# Side-chain choices in a minibinder for XerC

A tryptophan near the N-terminus is the most distinctive residue of the site studied here, on the site-specific tyrosine recombinase XerC from Planctomycetota. The sequence shown may represent one domain of the protein. All structures and outcomes come from prediction, and none has been confirmed by experiment.

Target: MSKTPWILTREMFLDEQELGDLIESLACAIGTAVRSDRDSALLDQLIVACLSLSGLRNSEFCNLRLVDADLGSRRPFFCVAGTRTEDRKVHIPRLLARLAKQYISGPRSRFLPTGMDAKDENQALILSEKGRPFDRTVLYRRVVKILSSHGLGERASVQLLRHTYGYLAYKRTGGNLLFTQRQLGHAHPMVTAIYQQFVTEDYSTLADQVGAELLRVAPE

Starting binder, 68 residues: MMTLAEIFDKIFKNRPEFIEFLRKRKDELNITDEEIERIAEGDKQEARRFIKNNMDPEDIAILEAFVQ

A model of the two together, with the target as the first chain:
Amino acid sequence: MSKTPWILTREMFLDEQELGDLIESLACAIGTAVRSDRDSALLDQLIVACLSLSGLRNSEFCNLRLVDADLGSRRPFFCVAGTRTEDRKVHIPRLLARLAKQYISGPRSRFLPTGMDAKDENQALILSEKGRPFDRTVLYRRVVKILSSHGLGERASVQLLRHTYGYLAYKRTGGNLLFTQRQLGHAHPMVTAIYQQFVTEDYSTLADQVGAELLRVAPE
Amino acid sequence: MMTLAEIFDKIFKNRPEFIEFLRKRKDELNITDEEIERIAEGDKQEARRFIKNNMDPEDIAILEAFVQ
């Protein structure tokens, strides 16, 4: 059987406006936080930004280590171990890499217990306020809490954010299904194709682009 | 074709069978024994929360075998 029975519906992901509003709301929460809460607000911002703009699975995000993140280059990425597929590089926006570096040098360093080696690259990238890595249950409970406090309670889940990435990655790259599949780590492109139904493509314009500057019409 | 709501309904009505299904397919679904026991000891909301937060369309397709 090649057809999945599961149907992606519109409420299961955020469009550009909805994600932009969420990200702005998280930024505002940082700016209004009392000092003792600011590091937690920065962690919440990074969690949402990573899940929505890298599309990692809950387990992949929880297991991500410092050594897996190349944040300093012009082409930042996460190395993600595959469970059903080969390991993959997930390329991330430079602005996301900047947020991750800010978290690592600020809140994360303050969360580490005194005496712990901050340079141990085999430690989890994402640590709680207690300096501990998340398991999948602790992370999704936090994600639901974050999203609920920012107006998305009915829709709140880790998969909301990952589907948001799938939709936006497909849409904003002009329908690049292979890129989207590789970033999400889907074994088969048919799984990734669920996002196509929400994106309109103009094949006439694309056909013109293929012919552009390769054809000419003689002057009359 | 099954919605998530329909899948959840079948899981709720057949919970002991669902837990055994998870045990048989845990490697395929990338679920630990500890997570299965948490679902088994929790209410039906625990299973819903786990599925909504951890399962891709590929995983949902595997759950279809249980509800068929």

In the starting model, binder helix 5 lies against target Pro5 and Trp6, helix 4 meets target Tyr140, and acidic binder residues pair with target arginines. Each round is compared with the working design, the best sequence up to that point.

## Round 1: Glu64Leu

Glu64Leu ranks lower than the starting design, which is kept. In binder helix 5, Glu64 rests against target Pro5, whereas the leucine variant cannot be placed reliably. A branched side chain may fit poorly beside the proline ring.

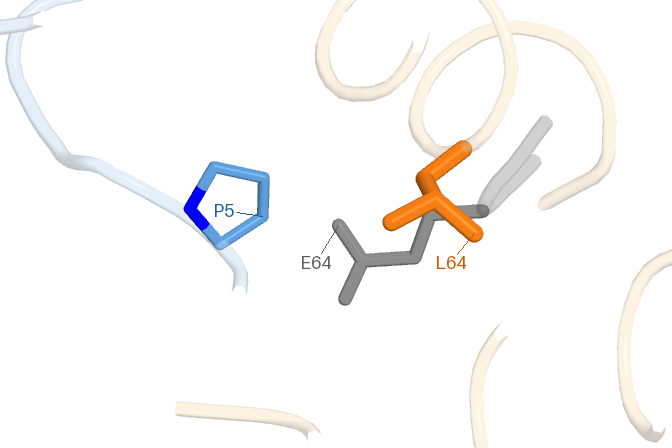
Glu64Leu beside target Pro5, with the old side chain in gray, the new one in orange and target residues in blue. Only one of the repeated predictions is pictured each time, with dashes for its possible hydrogen bonds; the discussion ignores those that don't recur across predictions.

## Round 2: Gln45Lys

Gln45Lys leaves the ranking essentially unchanged and is not adopted. Neither side chain at this helix 4 position keeps a contact with the target, so the added charge has no evident partner.

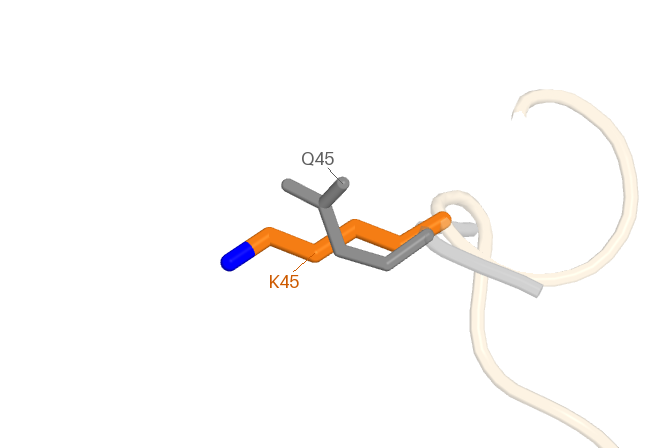
Gln45Lys, with no target residue near enough to be drawn.

## Round 3: Asn53Leu

Asn53Leu scores far below the working design and is discarded. From helix 4, Asn53 nestles against target Tyr140, Ser157 and Val158 and hydrogen-bonds to the Val158 backbone. Leucine is similar in size but lacks the amide, which may explain why no dependable complex emerges.

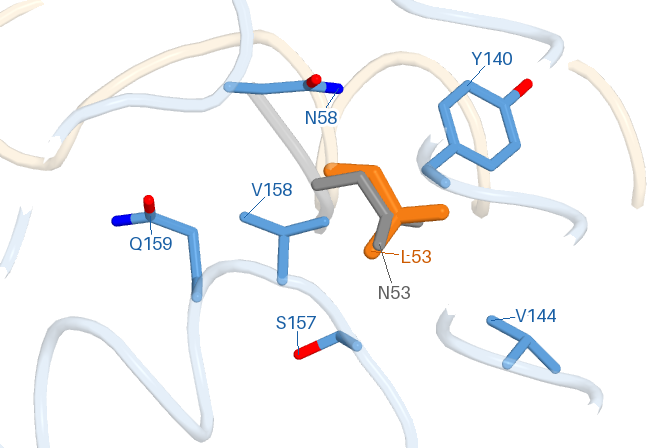
Asn53Leu overlaid on the earlier pose, near target Tyr140, Ser157 and Val158.

## Round 4: Arg38Tyr + Ile60Lys

Arg38Tyr + Ile60Lys is strongly disfavored by the calculation and is dropped. Binder Arg38, in helix 3, hydrogen-bonds to target Thr137, while Ile60, in helix 5, lies against target Trp6. The variant has no reliable placement. Either disrupting the bond or putting a charge in a hydrophobic contact could be responsible.

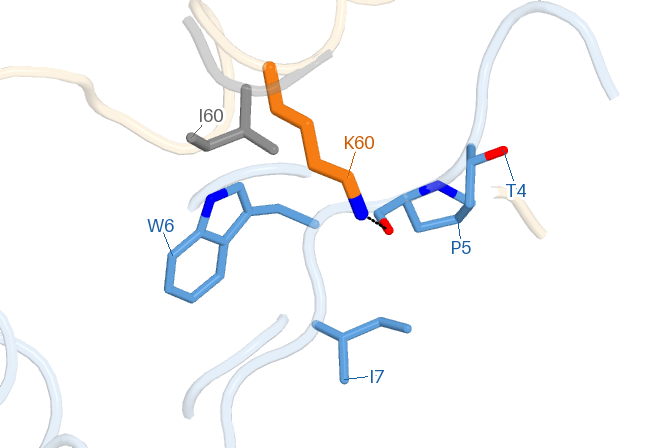
Ile60Lys near target Pro5, Trp6 and Ile7.

## Round 5: Ile60Leu

Ile60Leu ranks higher and becomes the working design. Leucine keeps the contact with target Trp6, and binder Lys52 gains a backbone hydrogen bond to target Ser157. Moving the branch away from the backbone preserves hydrophobic bulk and may suit both the helix and the indole ring better.

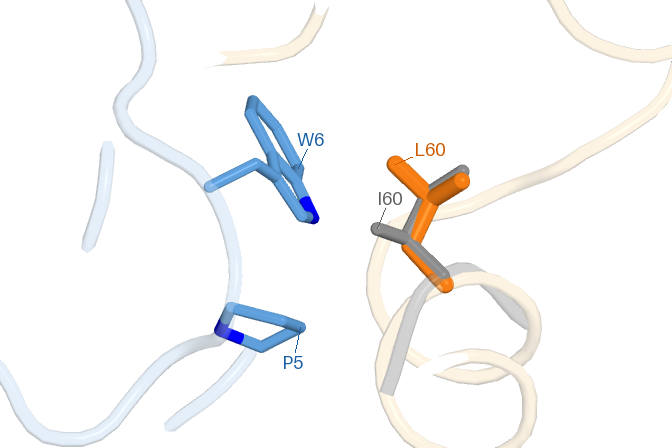
Ile60Leu beside target Pro5 and Trp6.

## Round 6: Met1Gln + Phe12Glu

Met1Gln + Phe12Glu is expected to help, and both substitutions are carried forward. In the working design, binder Met1 touches only target Lys3. Glutamine also reaches Pro5 and Ile7 and hydrogen-bonds to the Thr4 backbone. Binder position 12, in helix 1, has no lasting target contact before or after, and binder Pro57 loses touch with target His163. The new terminal contacts offer a plausible explanation, although neither substitution is tested alone.

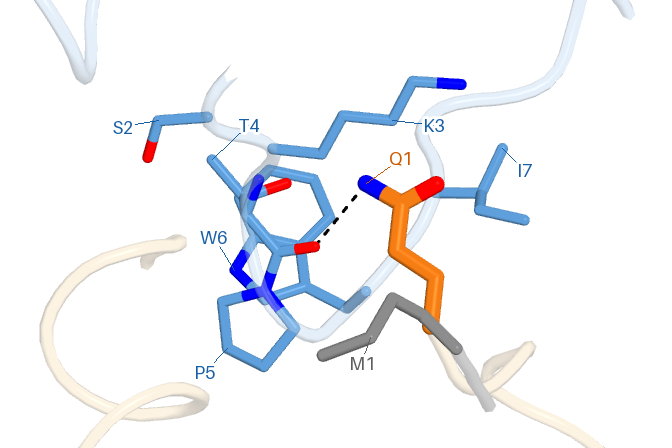
Met1Gln alongside target Lys3, Thr4, Pro5 and Ile7.

## Round 7: Asn53Ile

With Asn53Ile, the binder ranks far worse, so asparagine stays. Isoleucine, like leucine, yields no trustworthy arrangement of the complex. Neither side chain can hydrogen-bond to the backbone of target Val158, suggesting that this position needs a polar group as well as packing.

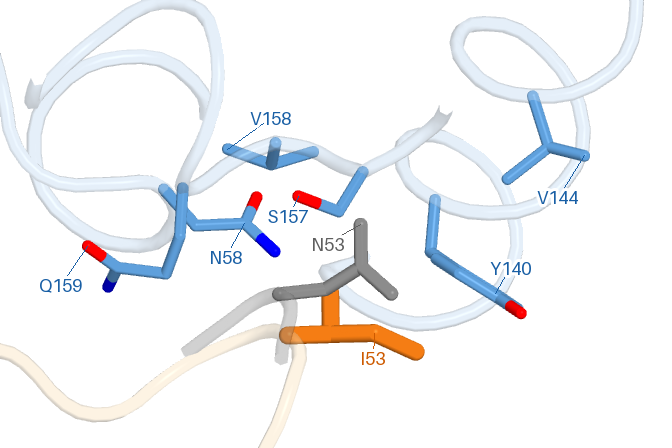
Asn53Ile near target Tyr140, Ser157 and Val158.

## Round 8: Asp59Glu

Asp59Glu scores about level with the working design and is not retained. Both acids form a salt bridge from helix 5 to target Arg84. The longer glutamate adds some packing against that arginine, with no apparent benefit.

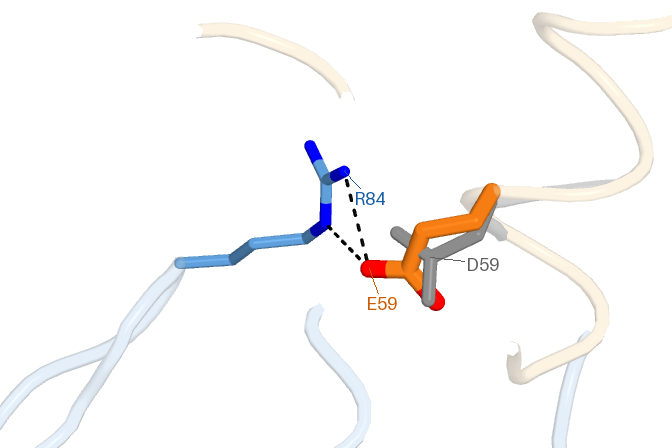
Asp59Glu facing target Arg84.

## Round 9: Glu64Ala

The calculation favors Glu64Ala, which joins the working design. Alanine still touches target Pro5. Binder Met2 gains a backbone-to-backbone hydrogen bond with target Ile7, and binder Pro57 meets target His163 and Ile194. Meanwhile, binder Arg38 stops packing against target Thr137, and binder Glu46 loses its bonds to target Tyr140 and Arg141.

Since leucine ranks lower at this position, hydrophobicity alone is an unlikely explanation. A small side chain may let helix 5 settle more closely.

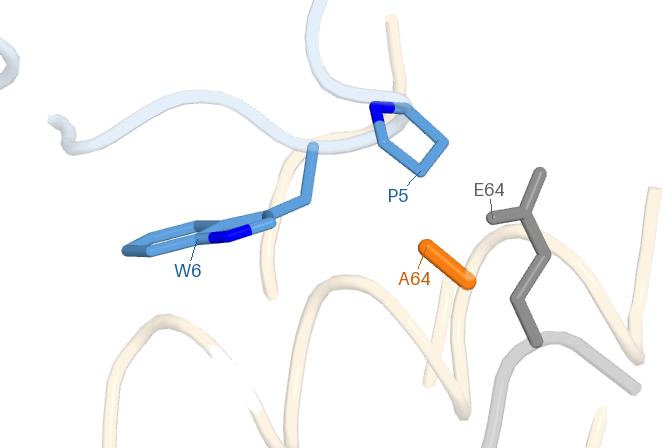
Glu64Ala beside target Pro5 and Trp6.

## Round 10: Leu29Trp + Ile31Leu

Leu29Trp + Ile31Leu is expected to hurt and is set aside. In helix 2, tryptophan turns a glancing contact with target Arg84 into real packing, while loop position 31 still only grazes target Arg136. Elsewhere, binder Leu4 loses target Met12, Phe50 loses target Arg136, and Lys52 loses its bond to the target Glu154 backbone. These losses may outweigh the local gain.

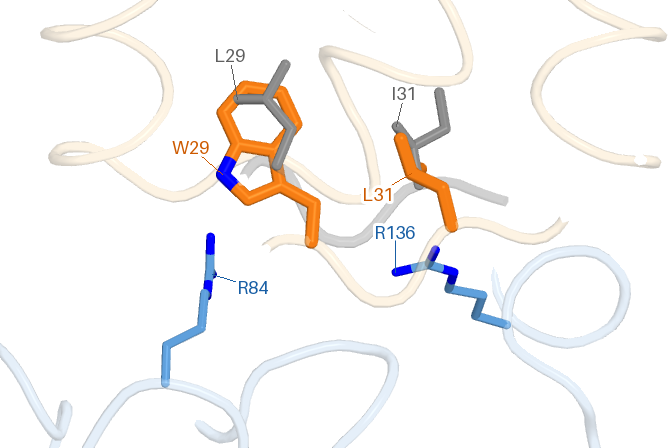
Leu29Trp + Ile31Leu near target Arg84 and Arg136.

## Round 11: Asn30Phe + Leu60Ala

Asn30Phe + Leu60Ala ranks far lower and is not kept. The binder loop at Asn30 makes a backbone hydrogen bond to target Arg136, and Leu60 covers target Trp6. The variant's position is too uncertain to read contacts from. Alanine may be too small for the tryptophan, or phenylalanine may distort the loop.

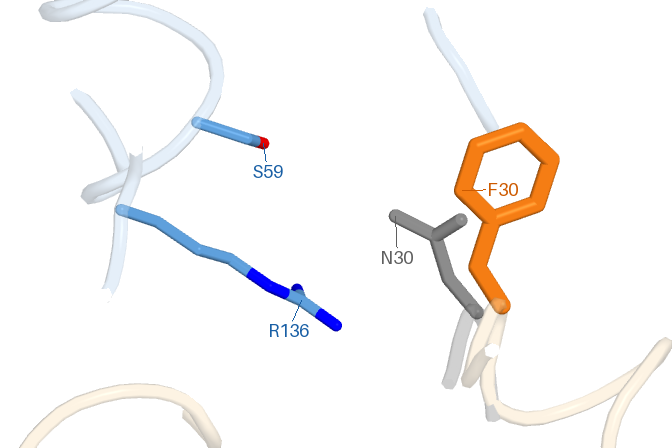
Asn30Phe overlaid on the earlier pose, near target Ser59 and Arg136.

## Round 12: Lys52Gly

Lys52Gly scores below the working design, so lysine remains in helix 4. Glycine preserves the backbone bonds to target Ser157 and Gln159 but loses the packing on Ser157 and the bond to the Glu154 backbone. Binder Asp56 also loses packing on target Arg57 and a hydrogen bond to Gln159. Glycine's flexibility may loosen the end of the helix.

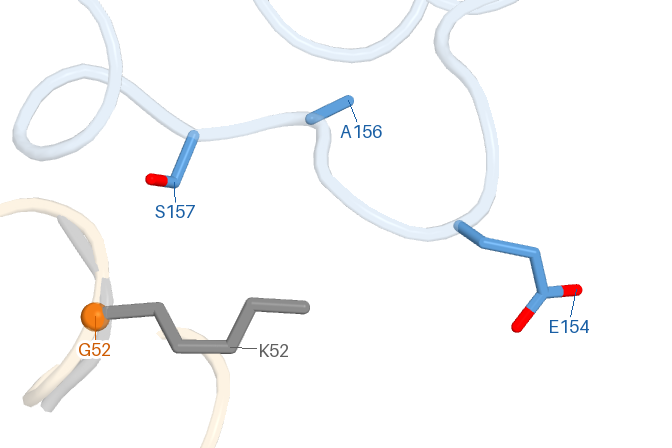
Lys52Gly near target Glu154, Ala156 and Ser157.

## Round 13: Pro57Ala

Pro57Ala ranks better and is carried forward. At the start of helix 5, alanine keeps proline's packing and backbone hydrogen bond with target Trp6 but gives up target His163, Val191 and Ile194. Binder Asp56 gains packing on target Arg162, while binder Lys52 loses its side-chain contacts and Met55 loses a backbone bond to target Gln159. The contacts do not readily explain the improvement, though a smaller, less constrained residue may ease the fit.

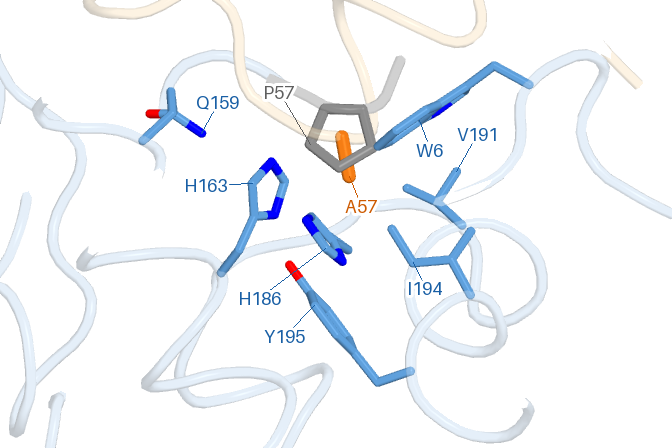
Pro57Ala among target Trp6, His163, Val191 and Ile194.

## Round 14: Asn30Ala + Ala57Val

Asn30Ala + Ala57Val scores far below the working design and is abandoned. Binder position 30 keeps its backbone bond to target Arg136. Valine retains Trp6 and adds target His186, Val191 and Ile194, while binder Met55 and Asp56 gain hydrogen bonds. However, binder Thr3, Leu4 and Asp56 lose packing on target Thr9, Met12 and Arg57, respectively. Valine may wedge the binder away from these residues, but losing the loop asparagine could also matter.

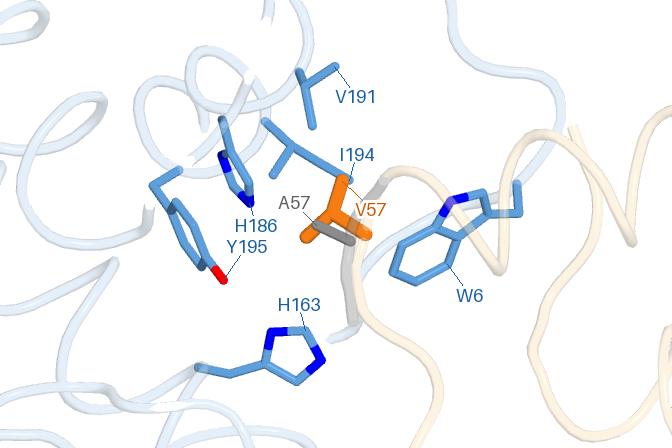
Ala57Val among target Trp6, His186, Val191 and Ile194.

## Round 15: Ala65Tyr

Ala65Tyr is disfavored by the calculation, and alanine stays in helix 5. The tyrosine ring lies against target Pro5, which alanine only brushes. Aromatic rings often pair well with proline, and the contacts leave this decline unexplained.

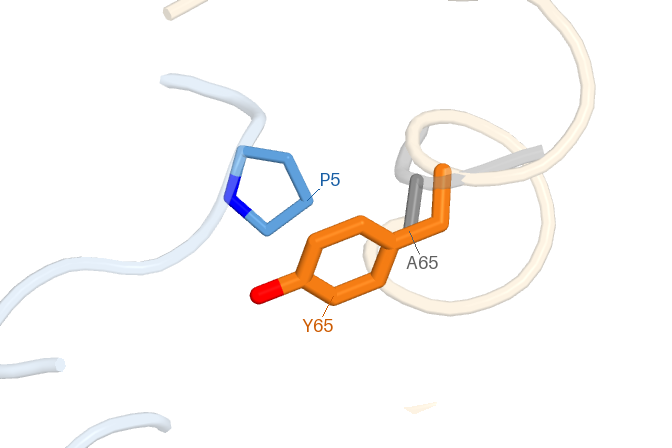
Ala65Tyr beside target Pro5.

## Round 16: Gln1Glu + Leu29Gln

Gln1Glu + Leu29Gln ranks worse and is not adopted. Terminal glutamate touches only target Ile7, losing Lys3, Pro5 and the Thr4 backbone bond, for which its carboxylate offers no donor. Binder position 29 remains marginal. Binder Asn53 gains a backbone bond to target Asn58, but Glu58 loses its salt bridge to target Arg84, and Arg38 approaches the like-charged target Arg141. Either substitution could contribute.

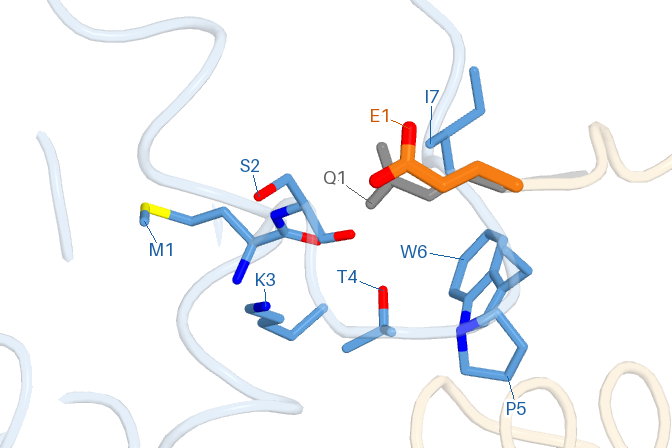
Gln1Glu near target Lys3, Thr4, Pro5 and Ile7.

## Round 17: Met55Tyr

Met55Tyr is expected to hurt considerably, leaving the working design unchanged. In the loop between helices 4 and 5, a faint contact with target Gln159 becomes a backbone hydrogen bond, while binder Asp56 loses packing on target Arg57. Such small changes hardly explain the drop, and the ring may instead disturb the binder's own packing.

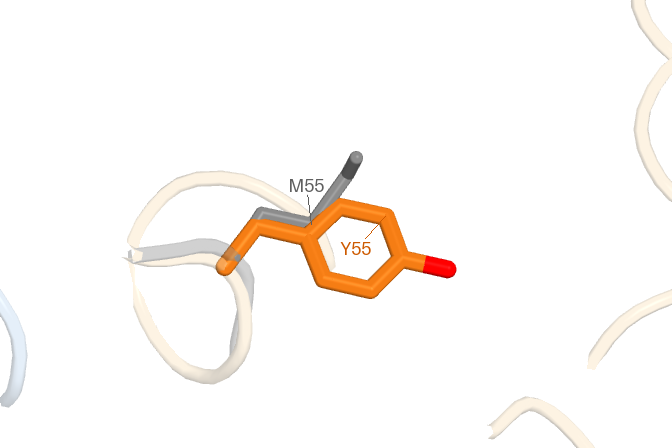
Met55Tyr, with no target residue within drawing range.

## What the target asks of a binder

The best design comes from round 13 and carries Met1Gln + Phe12Glu + Pro57Ala + Ile60Leu + Glu64Ala. It ranks far higher than the start, and its interface is predicted with confidence.

Final binder: QMTLAEIFDKIEKNRPEFIEFLRKRKDELNITDEEIERIAEGDKQEARRFIKNNMDAEDLAILAAFVQ

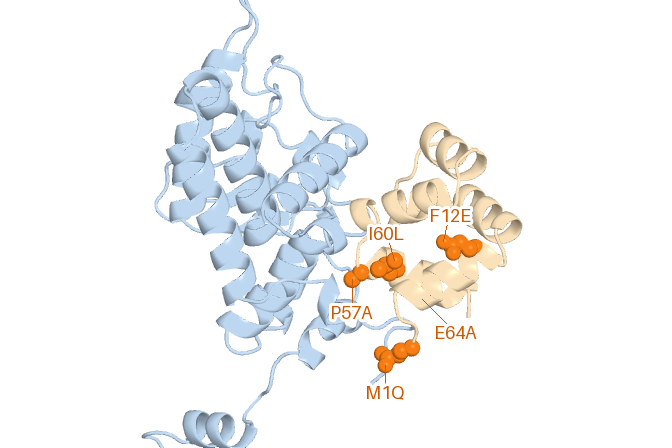
The final complex, with the target in pale blue, the binder in pale orange and side chains that differ from the start as orange spheres.

Around target Pro5 and Trp6, the predictions favor leucine at binder position 60 and small alanines at 57, 64 and 65. The binder's N-terminus pairs with the neighboring target backbone through Met2 and the amide of Gln1, although Gln1 is favored only together with Glu12.

In helix 4, the predictions favor the amide of Asn53 for the target Val158 backbone, and lysine over glycine at 52. Target arginines are met by acids: binder Asp56 pairs with Arg57 and Arg162, Glu58 with Arg57 and Arg84, and Glu35 with Arg136. At binder position 59, either acid serves for Arg84.

The calculation disfavors branched hydrophobic residues at binder position 53, leucine at 64, and tyrosine at 55 or 65. Lysine or alanine at 60 and valine at 57 also warrant caution, though each appears only with a second substitution. Overall, the predictions favor a close fit with well-placed polar groups over added bulk.